Biochemist: A strand tyrosine, with acidic loops nearby, marks this site on the head decoration protein from Pseudomonadota. A helical minibinder of 64 residues is set against it.

The target sequence is MYAQIKTEGTYTPDALFAGETDDVVAKKIVVLGGGGVLARGAVLGKITASGKLVLSVSAANDGSEVPYAILADDDVDASGADVEAMAYFNGPFNAAALTFGDGHTAASTFDALRDKGIFLV

The starting binder is SELKRRRKELLRSARRLLKKIEKSPYAQRRLRRRIKKIIEAKDDEIRSYEVKFRDFAYEVLRKL

Backbone model:
């Protein structure tokens, strides 16, 4: 459970956020199937035509090349079908805890994420 | 419904955390605010509040 310290190796409080989360917006999104397993903290882009999210890679040309949101759920397996998941739409994040798609770095994505209210620290 | 049951479980979990952080007045105030929002939330917002509660719990437990 969220507040319990588990004695097994499946629990460790993470440091994804660089600050307080009281005003962070987390909403349901759809991860497009076929892209594989995504980890909590993956930087997602939105495909303009469908509104579905994928790992943001710089070489994309369907809108998802622009960073959009941060994946909130652990181990989202979108290797087959589309998957509903939760994502963060704003907030202060530790850049070292994020997963960037090919061609993206904390530096290269900073402005696009800042424009959405997502601040890399 | 399933969402109503999840709200009750979330509130139970949040109230248990209040006891665990009883020596942290600032953290308790923040948690009481979240409990109020969970009570007032629409059913389709409960998953969002579950995620946000997990994040809050991670934050305060990391400081212990």
């Amino acid at each position: 459970m969220y507040a319990q310290i588990k004695t097994e190796g499946t629990y460790t409080p993470d440091a994804l956020f660089a600050g307080e989360t009281d005003d962070v917006v987390a909403k349901k999104i759809v991860v497009l199937g076929g892209g594989g397993v995504l980890a909590r903290g993956a930087v997602l882009g939105k495909i303009t035509a469908s509104g579905k999210l994928v790992l943001s890679v710089s070489a994309a040309n369907d809108g998802s090349e622009v960073p959009y949101a941060i994946l909130a759920d652990d181990d989202v397996d979108a290797s087959g079908a589309d998957v509903e998941a939760m994502a963060y739409f704003n907030g202060p994040f530790n850049a070292a805890a994020l997963t960037f798609g090919d061609g993206h770095t904390a530096a290269s994505t900073f402005d696009a994420l800042r424009d959405k209210g997502i601040f890399l620290v | 419904s399933e969402l109503k049951r999840r709200r009750k479980e979330l509130l139970r979990s949040a109230r248990r955390l209040l006891k665990k952080i009883e020596k942290s007045p600032y953290a308790q105030r923040r948690l009481r605010r979240r409990i109020k929002k969970i009570i007032e939330a629409k059913d389709d917002e409960i998953r969002s509040y579950e995620v946000k509660f997990r994040d809050f719990a991670y934050e305060v437990l990391r400081k212990l």

How do they meet?

Structural biologist: All structures and binding changes here come from a prediction model's assessment of each interface, and none is measured. The binder's second helix faces the target's acidic Glu20 and Asp22. Its third helix crosses the target's Met86 and that tyrosine, Tyr88, and passes the target's Arg40.

Biochemist: The mutations are all in the binder. What does Leu31→Ala/Lys52→Leu do?

Structural biologist: Predicted binding is improved, and this becomes the baseline. Lys52 hydrogen-bonds to the backbone of the target's Val24, whereas leucine packs against the target's Val24, Ala26 and Tyr88. That greasy patch plausibly suits leucine better. Position 31 makes no lasting contact, though its contribution can't be separated out.

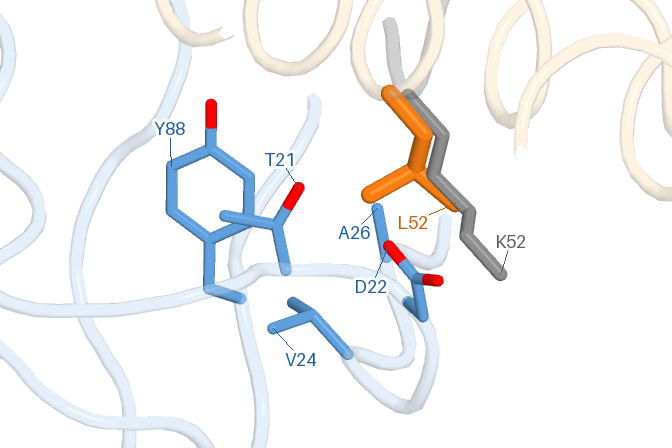
Lys52→Leu near the target's Val24, Ala26 and Tyr88, with the old side chain gray, the new one orange and target residues blue. Here and below, any dashes link polar atoms that lie close in one sampled model; the discussion ignores those that don't recur across predictions.

Biochemist: And Arg34→Ile/Asp55→Ser on top of that?

Structural biologist: The calculation strongly disfavors it. Isoleucine gives up Arg34's links to the target's Thr21 and Asp22. Serine still hydrogen-bonds to the target's Tyr88 but loses Asp55's salt bridge with the target's Arg40. I suspect that missing charge, although the mutations come together.

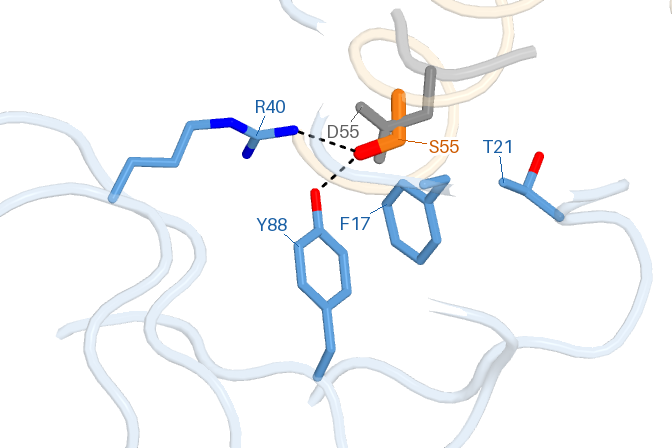
Asp55→Ser with the target's Phe17, Thr21, Arg40 and Tyr88.

Biochemist: What about Tyr26→Arg/Tyr58→Glu/Leu64→Gln?

Structural biologist: It ranks better, so all three are carried forward. Tyr26 packs and hydrogen-bonds against the target's Glu20; arginine forms a salt bridge instead, a natural match for a carboxylate. Glu58 abandons the tyrosine's packing on the target's Pro13 and Asp14, while position 64 stays off the interface. The binder's Arg54 also gains a bridge to the target's Asp74.

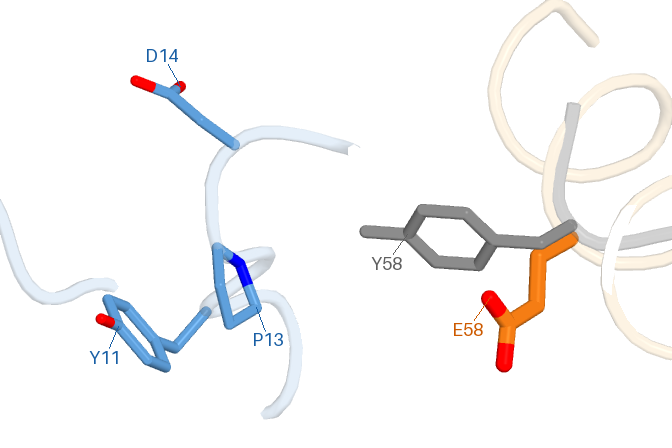
Tyr58→Glu beside the target's Tyr11, Pro13 and Asp14.

Biochemist: How does Lys37→His/Val51→Phe/Arg54→Ile fare?

Structural biologist: Far worse in the ranking, and the model cannot place the binder reliably. In the baseline, Val51 rests on the target's Met86 and Tyr88, where phenylalanine may be too bulky. Isoleucine could not reproduce Arg54's bonds to the target's Ala72 backbone and Asp74. Lys37 only grazes the target.

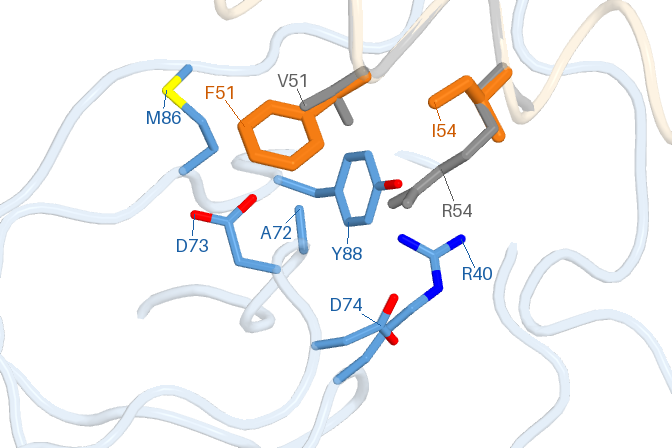
Val51→Phe/Arg54→Ile overlaid on the earlier pose, near the target's Arg40, Ala72, Met86 and Tyr88.

Biochemist: Suppose we take Arg30→Met/Arg54→Tyr/Phe56→Ile.

Structural biologist: Predicted binding is sharply reduced, with no trustworthy arrangement to inspect. The baseline's Arg30 bridges the target's Glu20 and Asp22, so losing it along with Arg54 probably spoils the charge match on both helices. Phe56 has only a glancing contact to lose.

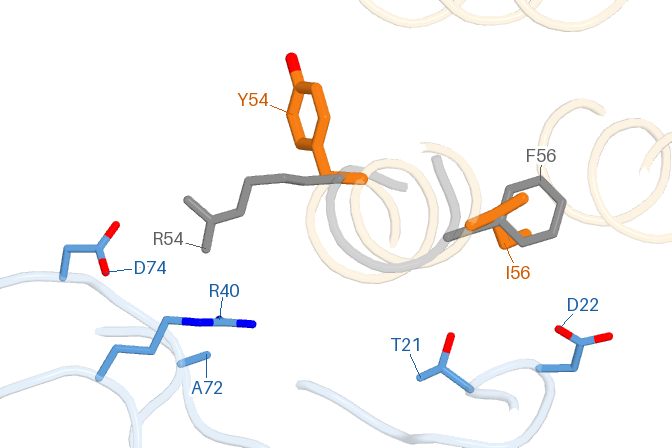
Arg54→Tyr/Phe56→Ile overlaid on the earlier pose, with the target's Thr21, Asp22, Arg40 and Asp74.

Biochemist: And Val51→Ala/Asp55→Asn?

Structural biologist: That variant is heavily disfavored, and its position on the target is uncertain. Alanine would offer less surface to the target's Met86 and Tyr88. Asparagine keeps aspartate's shape but lacks the charge that pairs with the target's Arg40. Either could be responsible.

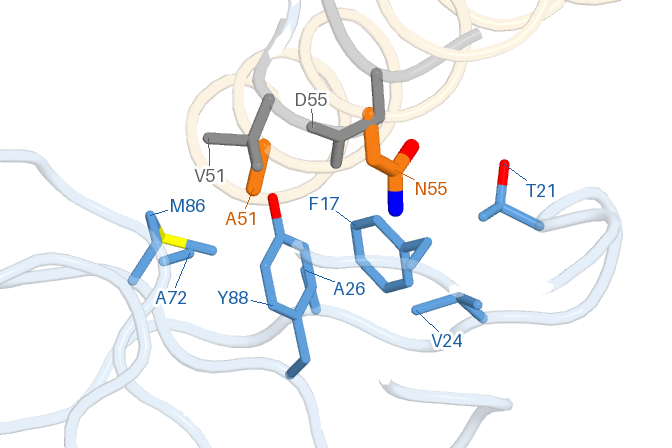
Val51→Ala/Asp55→Asn among the target's Phe17, Met86 and Tyr88.

Biochemist: What happens with Leu52→Lys/Glu59→Asp/Lys63→Arg?

Structural biologist: It is predicted to destabilize the complex severely, and no convincing pose emerges. Lysine would undo leucine's hydrophobic packing, but the starting binder docks with lysine there, so that is probably only part of the story. Positions 59 and 63 both lie near the target's Glu20 in the baseline.

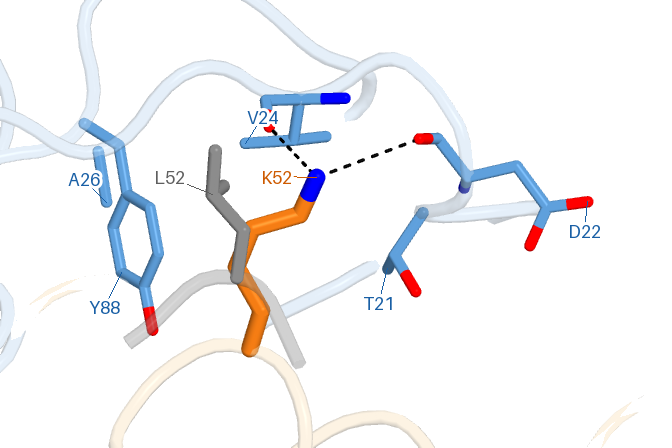
Leu52→Lys by the target's Val24, Ala26 and Tyr88.

Biochemist: Then Arg33→Tyr/Asp55→Met?

Structural biologist: It ranks worse, and the binder shifts. Tyrosine drops Arg33's salt bridge to the target's Asp22. Methionine nestles against the target's Phe17, Thr21, Val24, Tyr88 and Phe93, but forfeits the Arg40 bridge and Tyr88 hydrogen bond. The extra packing apparently doesn't repay the polar losses.

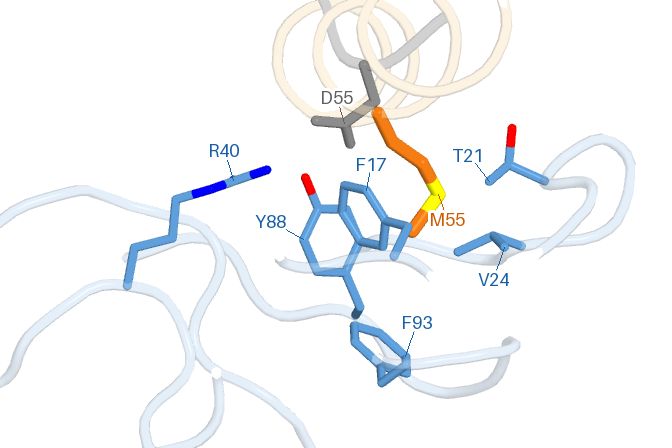
Asp55→Met with the target's Phe17, Arg40, Tyr88 and Phe93.

Biochemist: Where does Arg26→Asn/Phe56→Met land?

Structural biologist: Predicted binding is reduced. Asparagine, short and neutral, loses the bridge to the target's Glu20, and as the binder moves, its Arg30 lets go of Glu20 too. Position 56 merely brushes the target either way, so the neglected glutamate is the likelier cause.

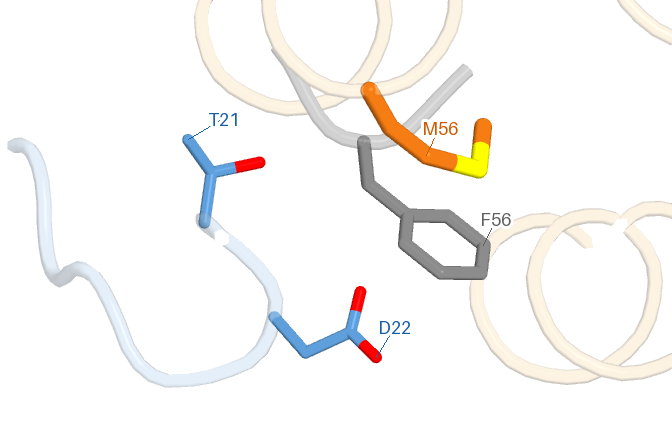
Phe56→Met next to the target's Thr21 and Asp22.

Biochemist: Consider Arg34→Gln/Arg47→Ala/Asp55→Glu.

Structural biologist: Predicted binding is essentially unchanged, and the baseline stays. The pose moves, yet Glu55 preserves aspartate's contacts with the target's Phe17, Arg40 and Tyr88, suggesting that charge matters more than length there. Gln34 loses the bonds to the target's Thr21 and Asp22, and Ala47 the bridges to the target's Asp73 and Glu84. Both arginines seem dispensable in this combination.

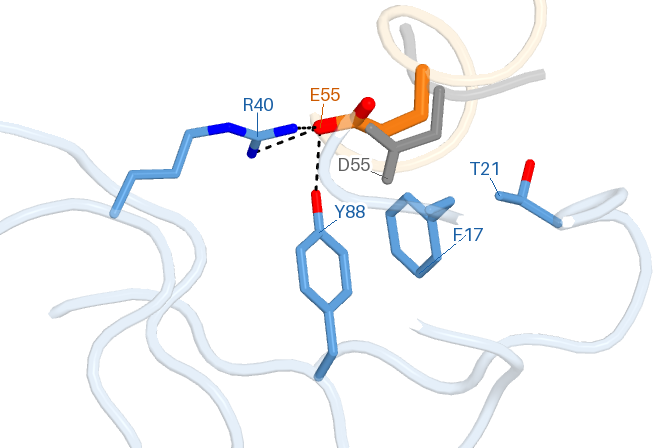
Asp55→Glu facing the target's Phe17, Arg40 and Tyr88.

Biochemist: What of Lys20→Arg/Gln28→Val/Arg34→Leu?

Structural biologist: The calculation favors it, making it the new baseline. Binder positions 20 and 28 have no persistent target contact. Leucine surrenders Arg34's bonds to the target's Thr21 and Asp22, while the binder's Lys37 picks up a hydrogen bond to the Asp22 backbone. The binder's Leu52 also leaves the target's Tyr88, and its Arg54 the target's Asp74. These contacts don't readily explain the gain.

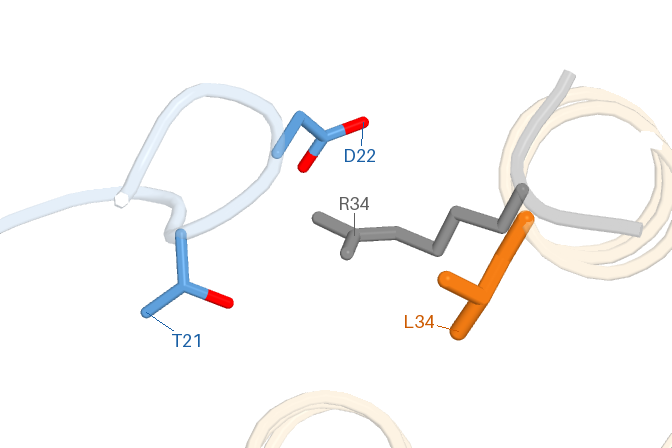
Arg34→Leu near the target's Thr21 and Asp22.

Biochemist: How about Arg30→Trp/Glu50→Gln/Glu58→Lys?

Structural biologist: The ranking is much worse, and the binder finds no dependable placement. Of these positions, only 30 steadily contacts the target in the baseline. A bulky, neutral indole cannot replace its salt bridges to the target's Glu20 and Asp22, though the other mutations may contribute.

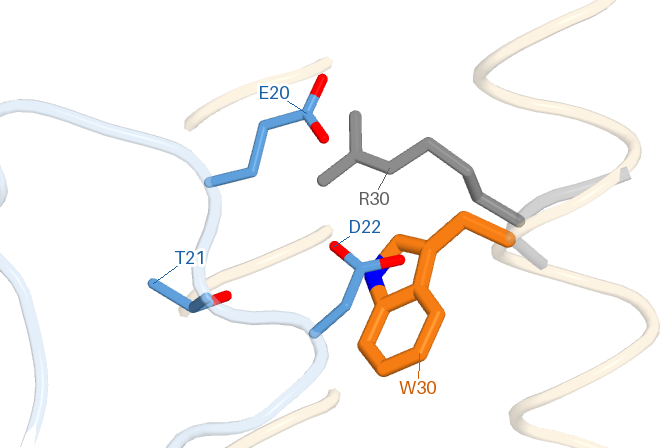
Arg30→Trp overlaid on the earlier pose, beside the target's Glu20, Thr21 and Asp22.

Biochemist: And Ser48→Ala/Phe53→Val/Gln64→Leu?

Structural biologist: A large destabilization of the complex is predicted. Alanine lacks the hydroxyl that bonds Ser48 to the backbone of the target's Ala26, and leans on the target's Met86 instead. The binder shifts, pulling its Arg47 and Val51 off Met86. Positions 53 and 64 stay clear of the target, but shrinking Phe53 might disturb the binder's own packing.

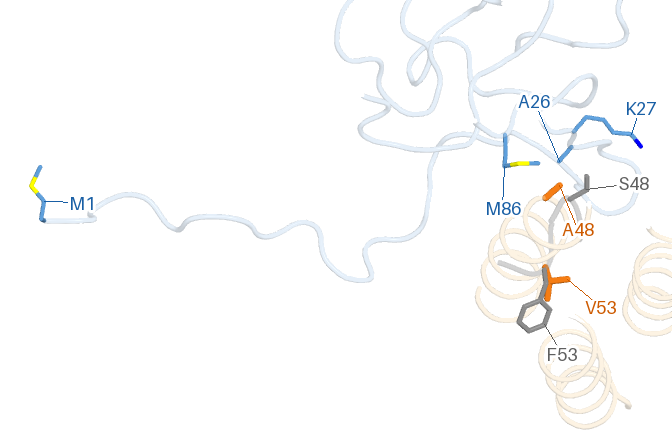
Ser48→Ala/Phe53→Val with the target's Ala26, Lys27 and Met86.

Biochemist: What does the model make of Arg20→Tyr/Lys37→Arg/Val51→Pro?

Structural biologist: It strongly disfavors the variant and leaves the docking unresolved. Proline could kink the third helix just where Val51 meets the target's Met86 and Tyr88. That seems likelier to matter than lengthening Lys37, which bonds to the target's Asp22 backbone, or changing the noncontacting position 20.

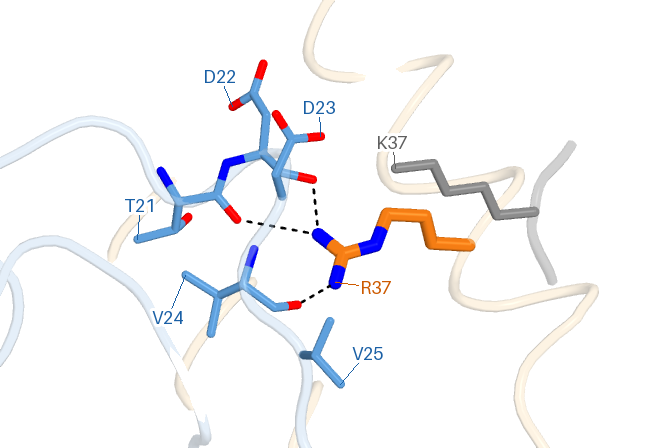
Lys37→Arg along the target's Thr21 to Val25.

Biochemist: Take Arg47→Lys/Glu50→Met/Phe56→Ser.

Structural biologist: Predicted binding falls steeply, without a credible pose. Arg47 bridges the target's Asp73 and Glu84, but lysine keeps the charge, and alanine was tolerated in another combination. Glu50 and Phe56 hardly engage the target, so the contacts offer no clear explanation.

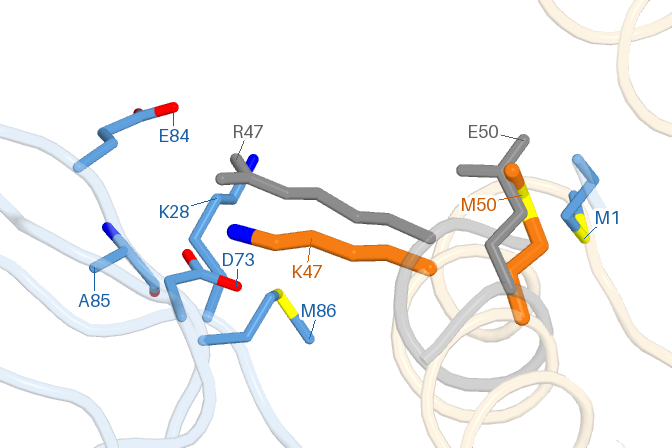
Arg47→Lys/Glu50→Met overlaid on the earlier pose, near the target's Asp73, Glu84 and Met86.

Biochemist: And with Ser13→Trp/Ser48→Val/Glu50→Leu?

Structural biologist: That ranks far worse, and the model is unsure where the binder sits. Valine, like alanine, cannot make Ser48's hydrogen bond to the target's Ala26 backbone. Positions 13 and 50 lack stable target contacts, which points toward the serine at 48 without isolating it.

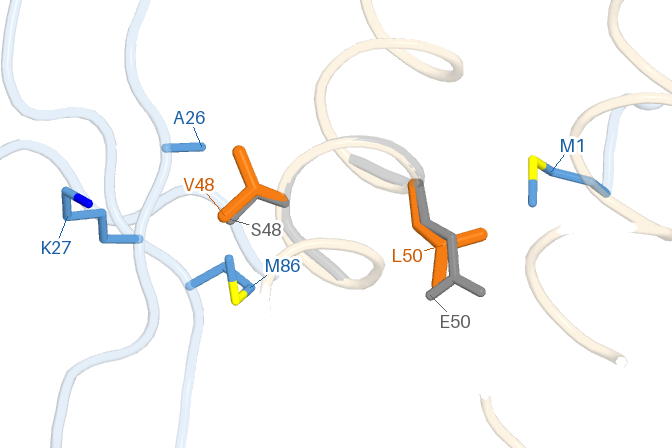
Ser48→Val/Glu50→Leu overlaid on the earlier pose, by the target's Ala26, Lys27 and Met86.

Biochemist: What comes of Lys37→His/Arg47→Met/Glu58→Asn?

Structural biologist: Predicted binding is reduced, and the binder settles differently. Histidine loses Lys37's bond to the target's Asp22 backbone. Met47 packs on the target's Lys28 and Met86 in place of arginine's salt bridges, and Asn58 only skims the surface. Since those bridges were expendable earlier, their loss may not be the cause.

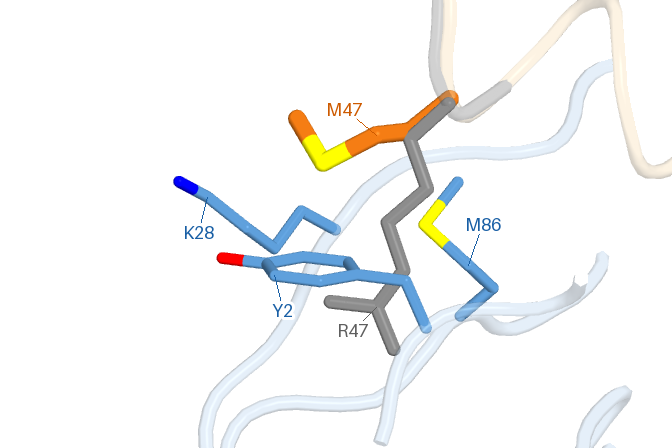
Arg47→Met with the target's Tyr2, Lys28 and Met86, the old binder overlaid on the new pose.

Biochemist: How does Arg26→Ala/Phe53→Ala/Leu61→Lys rank?

Structural biologist: Much worse. Alanine removes Arg26's bridge to the target's Glu20, and the binder's Arg30 loses its own, as happened with asparagine at 26. New hydrogen bonds to the target's Thr21 apparently don't compensate. Phe53 and Leu61 make no sustained target contact, but replacing them could loosen the binder's fold.

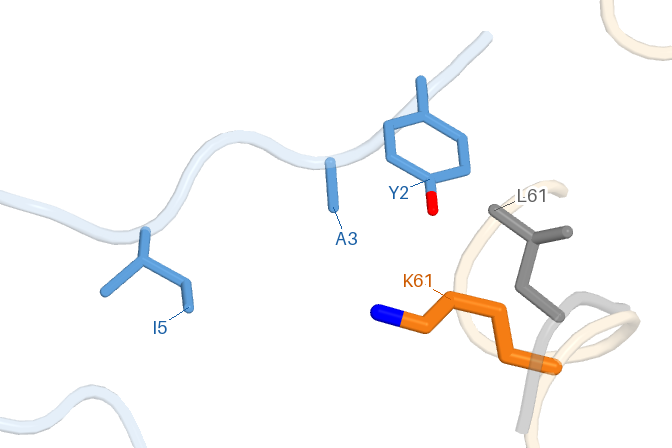
Leu61→Lys with the target's Tyr2, Ala3 and Ile5.

Biochemist: And Arg20→Met/Glu58→Arg/Leu61→Arg?

Structural biologist: The calculation disfavors it by a wide margin. Arg58, unlike glutamate, reaches the target, bridging Asp74 but also approaching the positive Arg40. Repulsion may outweigh that bridge. Binder positions 20 and 61 remain out of contact, although charging Leu61 could again affect the fold.

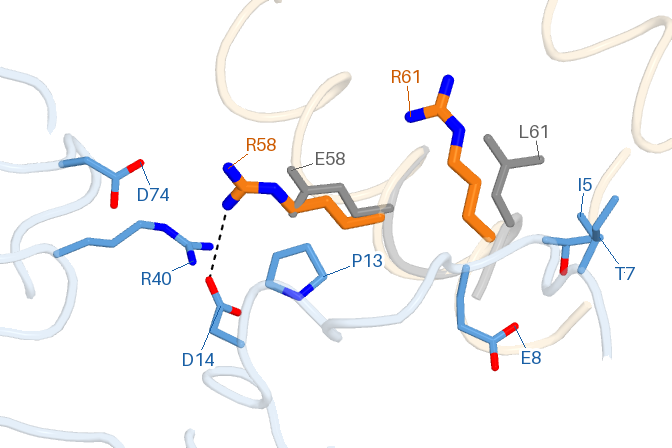
Glu58→Arg/Leu61→Arg with the target's Pro13, Asp14, Arg40 and Asp74.

Biochemist: Which design comes out best overall?

Structural biologist: The baseline carrying Lys20→Arg/Tyr26→Arg/Gln28→Val/Leu31→Ala/Arg34→Leu/Lys52→Leu/Tyr58→Glu/Leu64→Gln. It ranks far better than the start, and its interface is confidently predicted.

Its sequence is SELKRRRKELLRSARRLLKRIEKSPRAVRRARRLIKKIIEAKDDEIRSYEVLFRDFAEEVLRKQ

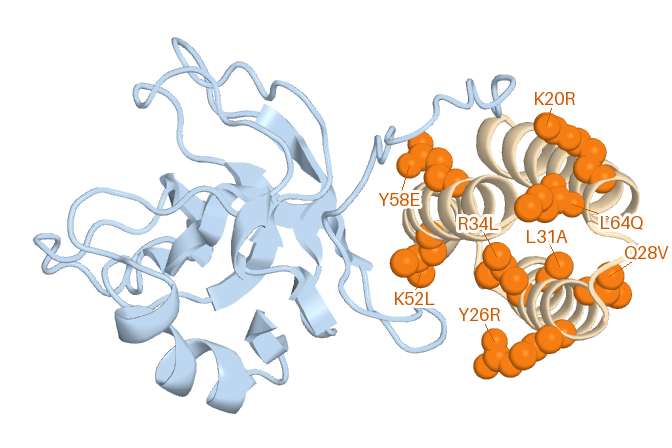
The final complex, with the target pale blue, the binder pale orange and side chains that differ from the start as orange spheres.

Biochemist: So what does this target want from a binder?

Structural biologist: The predictions favor positive charge along the second helix, with Arg26, Arg30 and Arg33 facing the target's Glu20 and Asp22, and Lys37 reaching the Asp22 backbone. On the third helix, they favor a hydroxyl at 48 for the target's Ala26 backbone, a compact valine at 51 on the target's Met86 and Tyr88, and leucine at 52 on the target's Val24 and Ala26. Position 55 does best with a carboxylate, aspartate or glutamate, for the target's Arg40 and Tyr88. Arg54, bonded to the target's Ala72 backbone, looks worth keeping, while the arginines at 34 and 47 can be spared in some combinations.

The calculations argue against neutralizing 26, 30 or 55, resizing or kinking 51, putting positive charge at 58, and replacing Phe53 or Leu61, which may support the fold. Every variant combines mutations, so these preferences for individual positions remain inferences.